The target is an ABC transporter domain-containing protein, with the sequence: MTKLTTTDLSVGYDKKIILNDVTIDIPEGKITSLIGPNGSGKSTLLKAMARILLPKKGQVLIDGNDIHQMDTKAVAKKIASLSQTSDQISGLSVEELIAYGRFPYQSGFSGLKKEDRQWIEWALEVTDLINLKARPLNTLSGGQQQRVWIAMALAQNTDILILDEPITFLDPAHQLEILELLQAINQKGKTILMTIHDLNHASRFSDHILGMKAGQLLFQGTPYQVFTTENMAELFEIEAIFYSSVTQQKPMILSYELLKRGKTYEA

The starting nanobody (VHH), numbered sequentially rather than by an antibody scheme, is: QLQLVESGGGLVQAGGSLRLSCTASGSTLRMGWFRQGPGKEREFVAVIDWLLGKIYYVDSVKGRFTISRDNAKNTLYLQMNSLKSEDTAVYYCAAISLIGNQLYLYWGKGTRVTVSS

Co-folded model of the target and the binder:
Amino acid sequence: MTKLTTTDLSVGYDKKIILNDVTIDIPEGKITSLIGPNGSGKSTLLKAMARILLPKKGQVLIDGNDIHQMDTKAVAKKIASLSQTSDQISGLSVEELIAYGRFPYQSGFSGLKKEDRQWIEWALEVTDLINLKARPLNTLSGGQQQRVWIAMALAQNTDILILDEPITFLDPAHQLEILELLQAINQKGKTILMTIHDLNHASRFSDHILGMKAGQLLFQGTPYQVFTTENMAELFEIEAIFYSSVTQQKPMILSYELLKRGKTYEA
Amino acid sequence: QLQLVESGGGLVQAGGSLRLSCTASGSTLRMGWFRQGPGKEREFVAVIDWLLGKIYYVDSVKGRFTISRDNAKNTLYLQMNSLKSEDTAVYYCAAISLIGNQLYLYWGKGTRVTVSS
């Protein structure tokens, strides 16, 4: 199982620092969700962990090795990432796009090997895209297109899957379909790291939560440990009312309102 | 940013041959040729896909045009034989590259091919 961590990580764009001294240990084989307000640095953290952004300070480590000291294809065999928005490539079929997930395994002019076709077929099956494999991407619904991008990442056959806002633009039924797909993928032994806006989805579908504000890690833990009135007030400036029951395994926010000015909560 | 530089266009008599070249400044997954004739929309001509190991041609050039690639030089070739006046066009190189798990489509500036009777 591949171990992904950060140590004193600082990341930014040009002269602006977005993340400052962030140290995180991603639980292996678990679903971890980043929550926090817009501008908190969630997407920047995911991009740094995916080797898309170079840190200004600190390191992103795979099994204790700095990812920027590793060969690019070696990292791509361990981490597959999916951005919030991908350019649409008109005219390519679902199967062709998913096959591009095999890029890290190619050498020379060989084309797809038998193993590559097996991974592509598996990705099509897991994402329920077999009947659509010949379709051009631009003929699919937004939810189906999202499944194609996930399938491309699955065909890469990595231990870690990083997804930036994988459900944000979907209607509620498609959001649940994607979240259930990600649970099924995690049950096959994948580590999943994602950003998610809906707090009840984060609670329900995650094993571990990272709360981020203003480029800092504010709290982390299981949903039970971190979904508290105090944490929601600090993170989102909301007053949350939780559903409580003796058998409840995951917290559920029943309702929330804006935090009244001047009100504070004890740590 | 990937750059594509075409060469090899020119004036040729019908029945003649030309070889087009396109050099990419970096790695690609798929490269191809498109063309735009006078007063027409850009149309697909030929493509080679490294990953799929596949080559495709538009029907009107099958048997006359051959696409190939020198992967070591990141150079795409189009050998055009038995040229016809309807092959007169600006020929564009196109490439798909994968950067940060996103696909990008790049276009060259084009090279003009004129086939005279």
């Amino acid at each position: 199982m591949t171990k992904l961590t950060t140590t004193d990580l600082s990341v930014g764009y040009d002269k602006k620092i977005i993340l400052n001294d962030v140290t995180i240990d991603i639980p292996e084989g678990k679903i971890t969700s980043l929550i926090g307000p817009n501008g908190s640095g969630k997407s920047t953290l995911l991009k740094a962990m995916a080797r898309i952004l170079l840190p200004k300070k600190g390191q992103v480590l795979i099994d204790g090795n700095d990812i920027h000291q590793m060969d690019t294809k070696a990292v791509a065999k361990k981490i597959a990432s999916l951005s919030q928005t991908s350019d649409q490539i008109s005219g390519l079929s679902v199967e062709e796009l998913i096959a591009y997930g095999r890029f890290p395994y190619q050498s020379g002019f060989s084309g797809l090997k038998k193993e590559d076709r097996q991974w592509i077929e598996w990705a099509l099956e897991v994402t329920d895209l077999i009947n659509l494999k010949a379709r051009p991407l631009n003929t699919l619904s937004g939810g189906q297109q999202q499944r194609v991008w996930i399938a491309m990442a699955l065909a890469q056959n990595t231990d870690i899957l990083i997804l930036d806002e994988p459900i944000t633009f979907l209607d509620p039924a498609h959001q649940l379909e994607i979240l259930e797909l990600l649970q099924a993928i995690n049950q096959k032994g994948k580590t999943i790291l994602m950003t998610i806006h809906d707090l009840n989805h984060a609670s329900r579908f995650s094993d571990h939560i990272l709360g981020m504000k203003a480029g800092q890690l504010l709290f982390q833990g299981t949903p039970y440990q971190v979904f508290t009135t105090e944490n929601m007030a600090e993170l989102f400036e909301i007053e949350a009312i939780f559903y409580s029951s003796v058998t409840q395994q995951k917290p559920m926010i029943l309702s929330y309102e804006l935090l009244k000015r001047g009100k504070t909560y004890e740590a | 940013q990937l750059q594509l530089v075409e060469s090899g266009g020119g004036l040729v008599q019908a029945g003649g041959s030309l070889r087009l070249s396109c050099t990419a400044s970096g790695s690609t997954l798929r490269m191809g040729w498109f063309r735009q004739g006078p007063g027409k929309e850009r149309e697909f001509v030929a493509v080679i896909d490294w990953l799929l190991g596949k080559i495709y041609y538009v029907d009107s050039v099958k048997g006359r045009f051959t696409i190939s690639r020198d992967n070591a030089k990141n150079t795409l070739y189009l050998q055009m034989n038995s040229l016809k006046s309807e092959d007169t066009a600006v020929y564009y190189c196109a490439a798909i590259s994968l950067i940060g798990n996103q696909l990008y489509l790049y276009w060259g500036k084009g090279t003009r091919v004129t086939v005279s009777s």

All structures and outcomes described here are computational predictions, and none has been measured.

The first candidate carries W50Y in the binder's CDR2 and underperforms the starting design in silico. W50 rests against target F109, whereas the tyrosine loses that contact and only grazes target G111. Keeping an aromatic ring is evidently not enough, and the likely cost is the lost hydrophobic contact with F109. The starting sequence remains the working design.

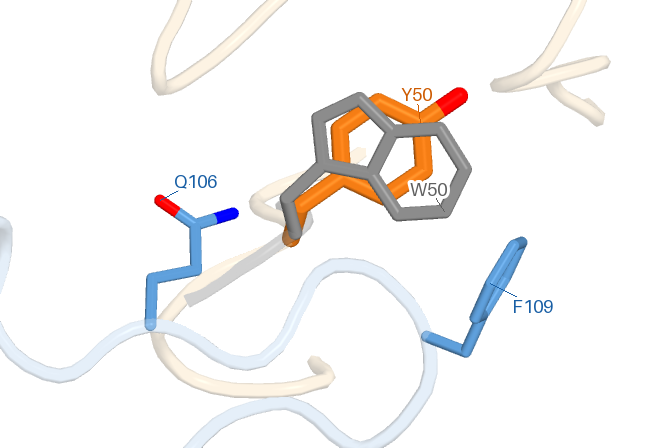
W50Y near target Q106 and F109, with the old side chain in gray, the new one in orange and target residues in blue. In every panel, a dashed line is a polar contact in that particular model; the text counts only contacts that most of the models share.

L105T, toward the end of CDR3, is predicted to be tolerated, with essentially no change in binding. The leucine lies against target I89, while the smaller, more polar threonine makes no lasting contact with the target. This suggests that the leucine's contact contributes little. The edit is not carried forward.

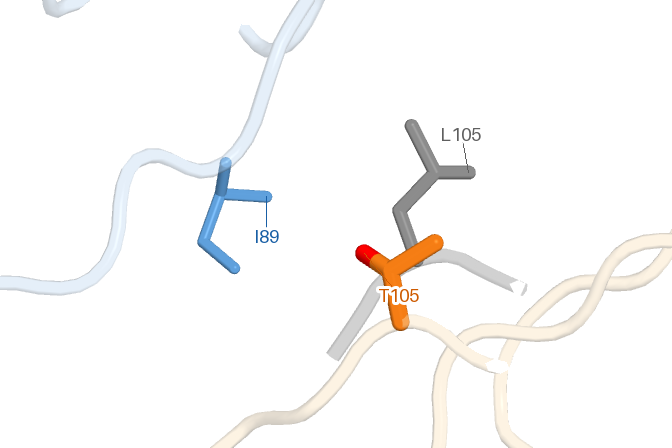
L105T shown with target I89.

The CDR1 edit R30M is expected to reduce affinity sharply. R30 lies along target L92 and forms a salt bridge with target E96. Methionine keeps a long, flexible side chain but has no charge to pair with the glutamate, which may account for the loss. The variant cannot be placed reliably on the target, however, so its own contacts are unknown. R30 is retained.

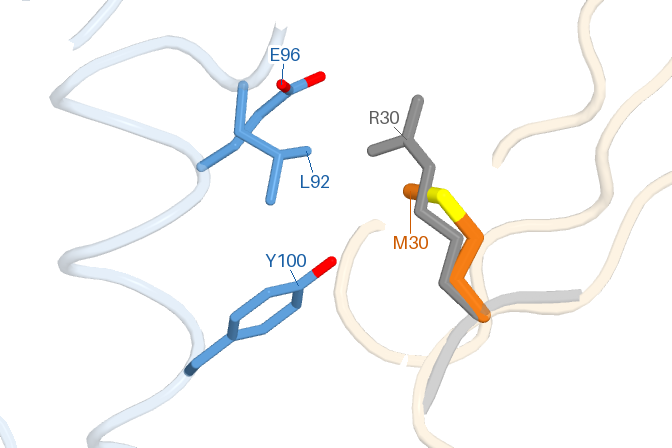
R30M, with the variant laid onto the earlier design's pose, beside target L92, E96 and Y100.

With N101R in CDR3, predicted binding is weaker. The asparagine only brushes target A80, S81 and Q156, and the arginine makes similarly faint contact with target L82, S83, S86 and W149. The binder shifts, and its K54 gains a salt bridge with target E96. The longer, charged side chain seems to move the binder without finding a firm site of its own, and the edit is dropped.

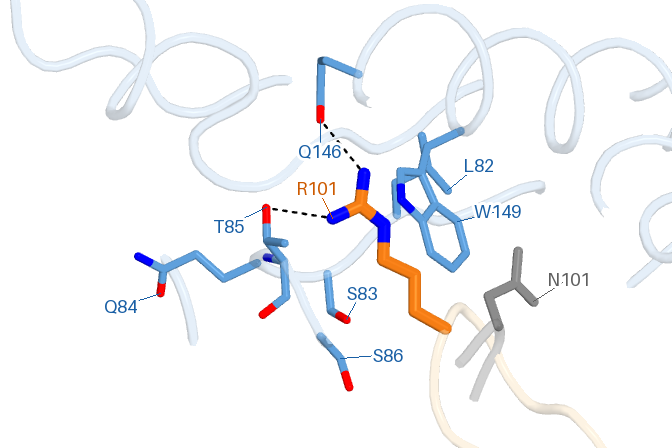
N101R among target L82, S83, Q84, T85, S86, Q146 and W149.

A candidate bearing L51S in CDR2 is expected to be a weaker binder. L51 nestles among target Y100, Q106 and L112, and its backbone hydrogen-bonds to that of L112. Serine still meets Y100 and forms hydrogen bonds with Q106, but no longer engages L112. The new polar contacts apparently cannot replace the leucine's nonpolar bulk, so the working design is unchanged.

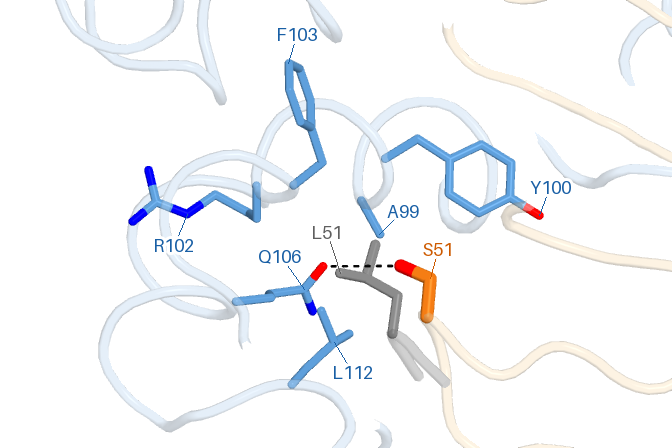
L51S surrounded by target A99, Y100, R102, F103, Q106 and L112.

I96W, at the start of CDR3, outperforms the working design in silico. I96 contacts target I89 and L92, yet the tryptophan has no stable partner on the target. Instead, the binder settles into a different pose. Its T28 backbone hydrogen-bonds to target Q106, its K54 forms a salt bridge with target E96, and its R69 meets target F109. Binder R30 and L103 give up their packing with target L92 and Y100, respectively. The benefit is probably indirect, with the bulky ring changing how the loops meet the target. I96W enters the working design.

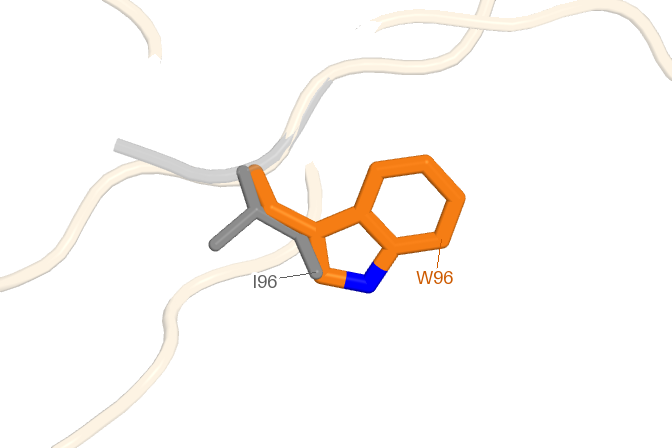
I96W, with the old binder laid onto the new pose and no target residue close enough to be drawn.

In CDR1, T28I is predicted to be damaging. The hydrogen bond from the T28 backbone to target Q106 disappears, and isoleucine makes only glancing contact with target F103. Because that bond comes from the main chain, a side-chain change would have to disturb it indirectly, and these contacts alone do not establish the cause of the decline. Threonine stays.

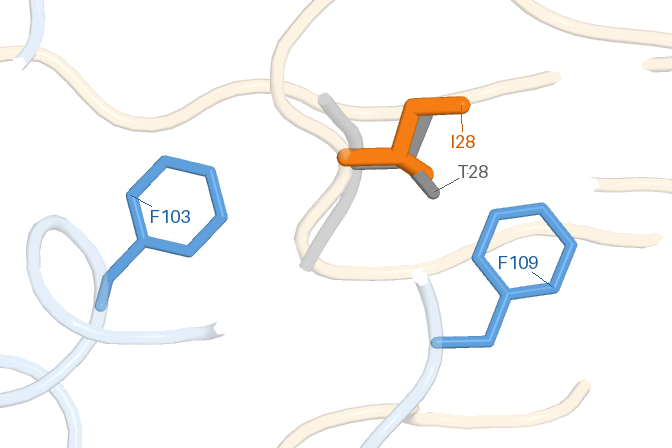
T28I alongside target F103 and F109.

Predicted binding is much weaker with the CDR2 edit L51Y. Tyrosine keeps the leucine's contacts with target Y100, Q106 and L112, reaches target R102 and F103, and hydrogen-bonds to the F103 backbone. The pose moves, however. Although binder Q102 and L103 gain contacts, binder T28, R30 and R69 lose their respective interactions with target Q106, Y100 and F109. The ring seems to fit only by displacing the binder, so a locally richer interface can be poorer overall. The edit is rejected.

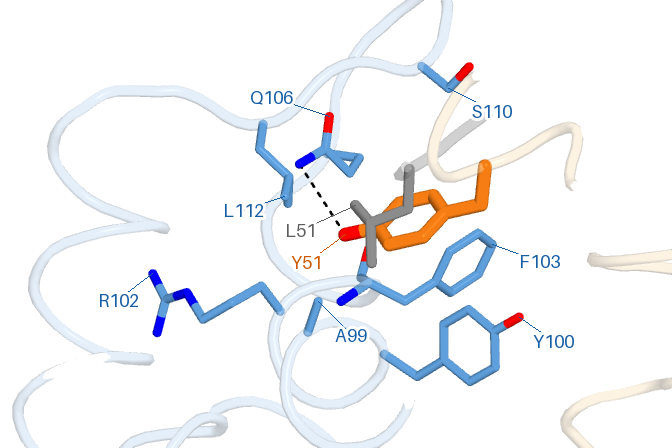
L51Y with target residues including Y100, R102, F103, Q106 and L112.

The CDR1 candidate T28Y performs about as well as the working design in silico. Tyrosine skims target F103 and Q106, and the backbone hydrogen bond to Q106 is lost, as it is with isoleucine. That bond therefore appears dispensable, and its loss alone is unlikely to explain the T28I result. With no predicted gain, T28Y is not adopted.

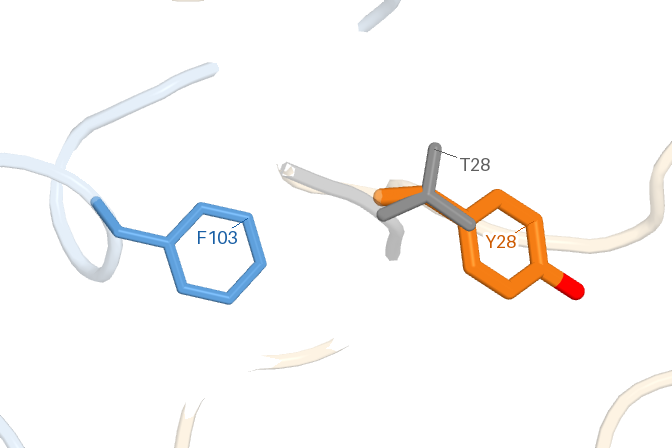
T28Y next to target F103.

Q102R, in CDR3, is expected to reduce affinity. Q102 sits against target S83 and hydrogen-bonds to the backbone of target T85. Arginine spreads across target L82, S83, T85, S86 and W149, bonding to the S83 backbone and to target Q146, while binder G100 and N101 also gain contacts. As the pose shifts, though, binder T28, R30 and R69 lose the same interactions as with L51Y. Closer engagement by CDR3 plausibly comes at the expense of the rest of the interface. Glutamine is kept.

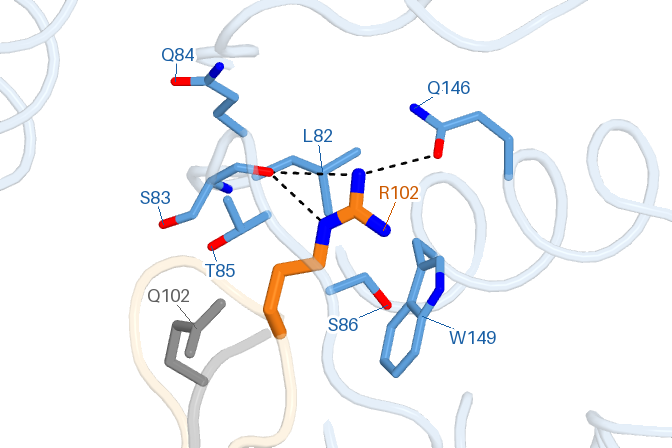
Q102R beside the target stretch from L82 to S86, with target Q146 and W149.

The CDR2 edit W50L is predicted to be advantageous. Leucine preserves the tryptophan's contact with target F109, and binder N74 now reaches that ring as well, while the binder's T28 loses its backbone bond to target Q106. A compact hydrophobic side chain may let F109 settle closer to the nanobody framework. Unlike tyrosine, leucine reduces the bulk here without letting go of F109. W50L joins I96W in the working design.

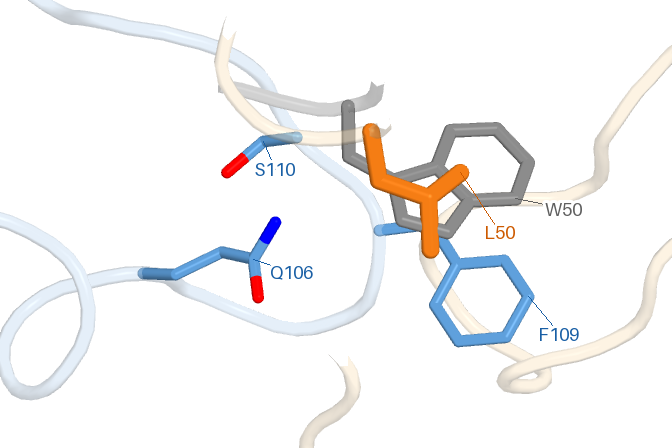
W50L near target Q106, F109 and S110.

N101L in CDR3 underperforms this working design in silico. In the current pose, N101 is well seated against target L82, S83, S86 and W149 and hydrogen-bonds to the S83 backbone. Leucine is similar in size, but its side chain cannot form that bond, and it contacts target M152 instead. Binder I99 also loses touch with target I52. The amide probably helps hold this part of the loop in place, and it is retained.

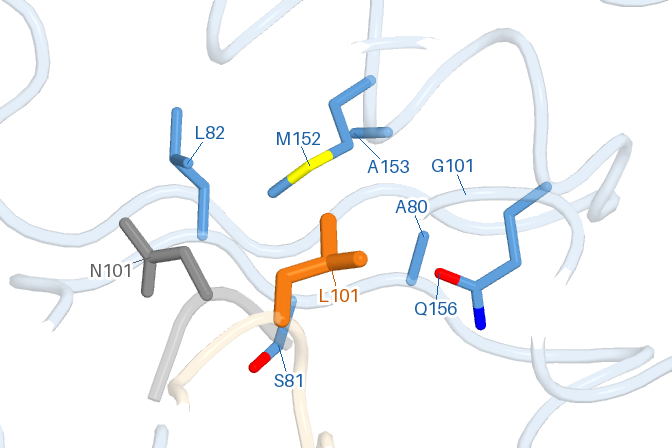
N101L with target residues including S81, L82, M152, A153 and Q156.

With L51M in CDR2, the candidate is expected to be a far weaker binder. Methionine keeps target Y100 and Q106 and adds target R102 and F103, but gives up both the packing and the backbone hydrogen bond with target L112. In the shifted pose, binder L103 gains target Y100, while binder S27 parts from target K73 and F103, and binder R30 loses its bond to Y100. Together with the serine and tyrosine results, this suggests that the site needs leucine's branched shape as well as its hydrophobicity. L51 stays.

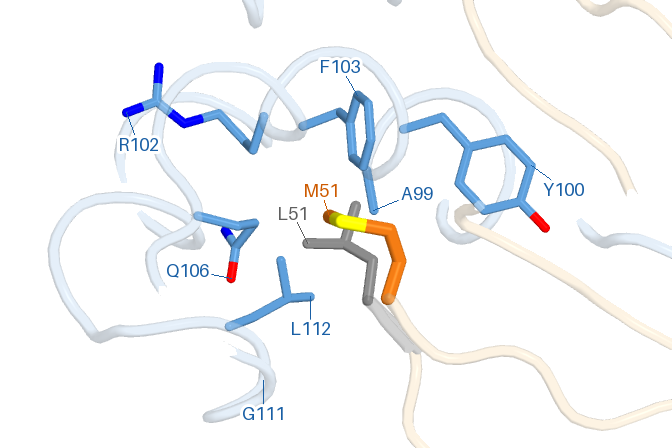
L51M amid target residues including Y100, R102, F103, Q106 and L112.

S97D, next to the binder's W96 in CDR3, is expected to enhance affinity. Serine and aspartate both make only marginal contact with target F103, and no interaction is gained or lost elsewhere, so the contacts do not explain the improvement. An effect on loop conformation or longer-range electrostatics is possible but unproven. The working design now carries W50L, I96W and S97D.

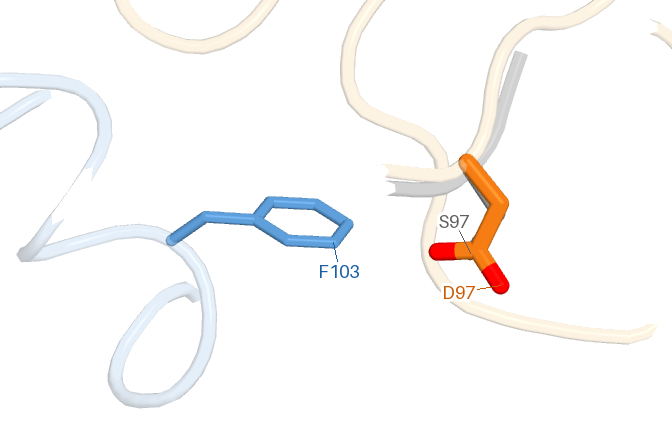
S97D shown with target F103.

The CDR3 edit N101S is predicted to be severely damaging. The asparagine's contacts with target L82, S83, S86 and W149 vanish, including the bond to the S83 backbone. Serine instead pairs backbone to backbone with target S81, touches target A153 and hydrogen-bonds to target Q156, while binder Q102 gains a bond to S83. Polarity alone seems insufficient, perhaps because serine is too short to occupy the asparagine's site. The edit is discarded.

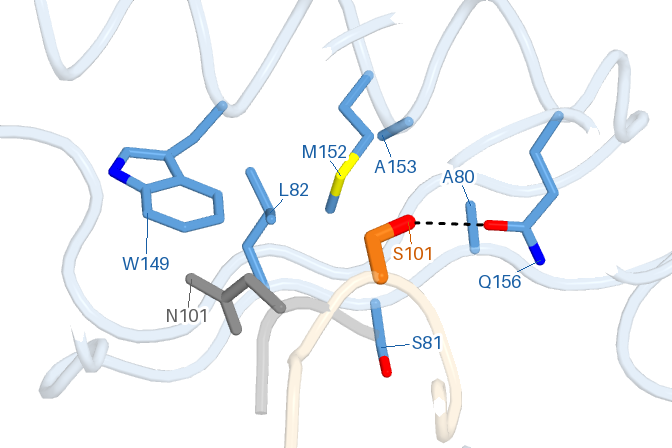
N101S near target A80, S81, L82, W149, M152, A153 and Q156.

When N101L is made in the design containing S97D, predicted binding is much weaker. Leucine touches target L82 and M152 but lacks the asparagine's contacts with target S83, S86 and W149, along with the S83 backbone bond. The direction matches the earlier N101L candidate and supports a role for the amide, although the contacts do not show why the penalty is larger here. N101 remains.

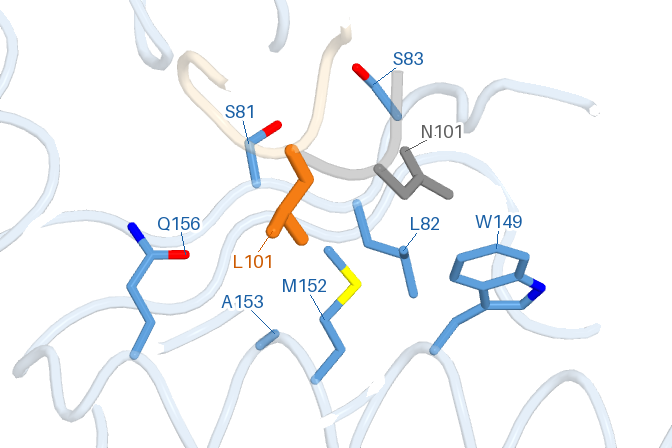
N101L beside target S81, L82, S83, W149, M152, A153 and Q156.

L29F, in CDR1, underperforms by a wide margin in silico. Both side chains lie against target Y100 and F103, but with phenylalanine the binder moves. Binder M31 loses its contact with target F109, binder R69 its bond to the F109 backbone, and binder D49 its packing against Y100. New contacts from binder Y56 to target E96, and from binder N101 to target S81 and M152, do not compensate. The larger ring probably levers neighboring residues away from the target, and leucine is kept.

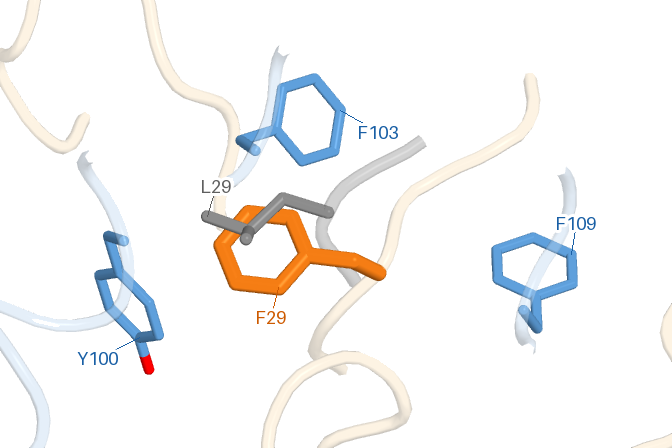
L29F with target Y100, F103 and F109.

The best design overall combines W50L, I96W and S97D. Its interface is modelled with confidence, and it is expected to be a far stronger binder than the starting nanobody. Its sequence is: QLQLVESGGGLVQAGGSLRLSCTASGSTLRMGWFRQGPGKEREFVAVIDLLLGKIYYVDSVKGRFTISRDNAKNTLYLQMNSLKSEDTAVYYCAAWDLIGNQLYLYWGKGTRVTVSS

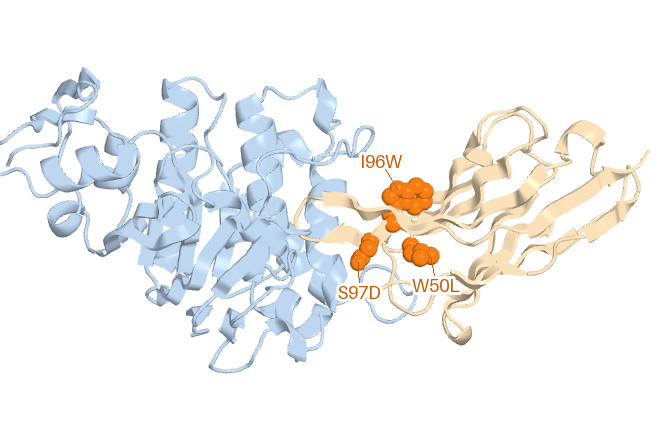
The whole final complex, with the target in pale blue, the binder in pale orange and the side chains changed by W50L, I96W and S97D as orange spheres.

The predictions favor a binder that covers the target's aromatic residues Y100, F103 and F109 with moderately sized hydrophobic side chains. Binder L29 and L98 lie against Y100 and F103, and binder L51 fits between target Y100, Q106 and L112. Binder L50 shares F109 with binder M31, R69, N71 and N74. At binder positions 29, 50 and 51, leucine is preferred over every alternative tried.

Around this core, the predictions favor well-placed polar groups. Binder R30 and D49 hydrogen-bond to target Y100, and binder K54 pairs with target E96, though of these only R30 is tested by an edit. In CDR3, the amides of N101 and Q102 suit the target backbone at S83 and T85. Binder W96 and D97 are favored despite little or no direct contact, while position 105 tolerates threonine in the starting pose, and position 28 accepts tyrosine but not isoleucine.

The changes to avoid, by these predictions, are aromatic rings at binder positions 29 and 51, serine or methionine at 51, tyrosine at 50, uncharged methionine at 30, arginine at 101 or 102, and leucine or serine in place of N101. Extra contacts at an edited residue tend not to improve predicted binding when they draw the rest of the binder away from target Y100 and F109.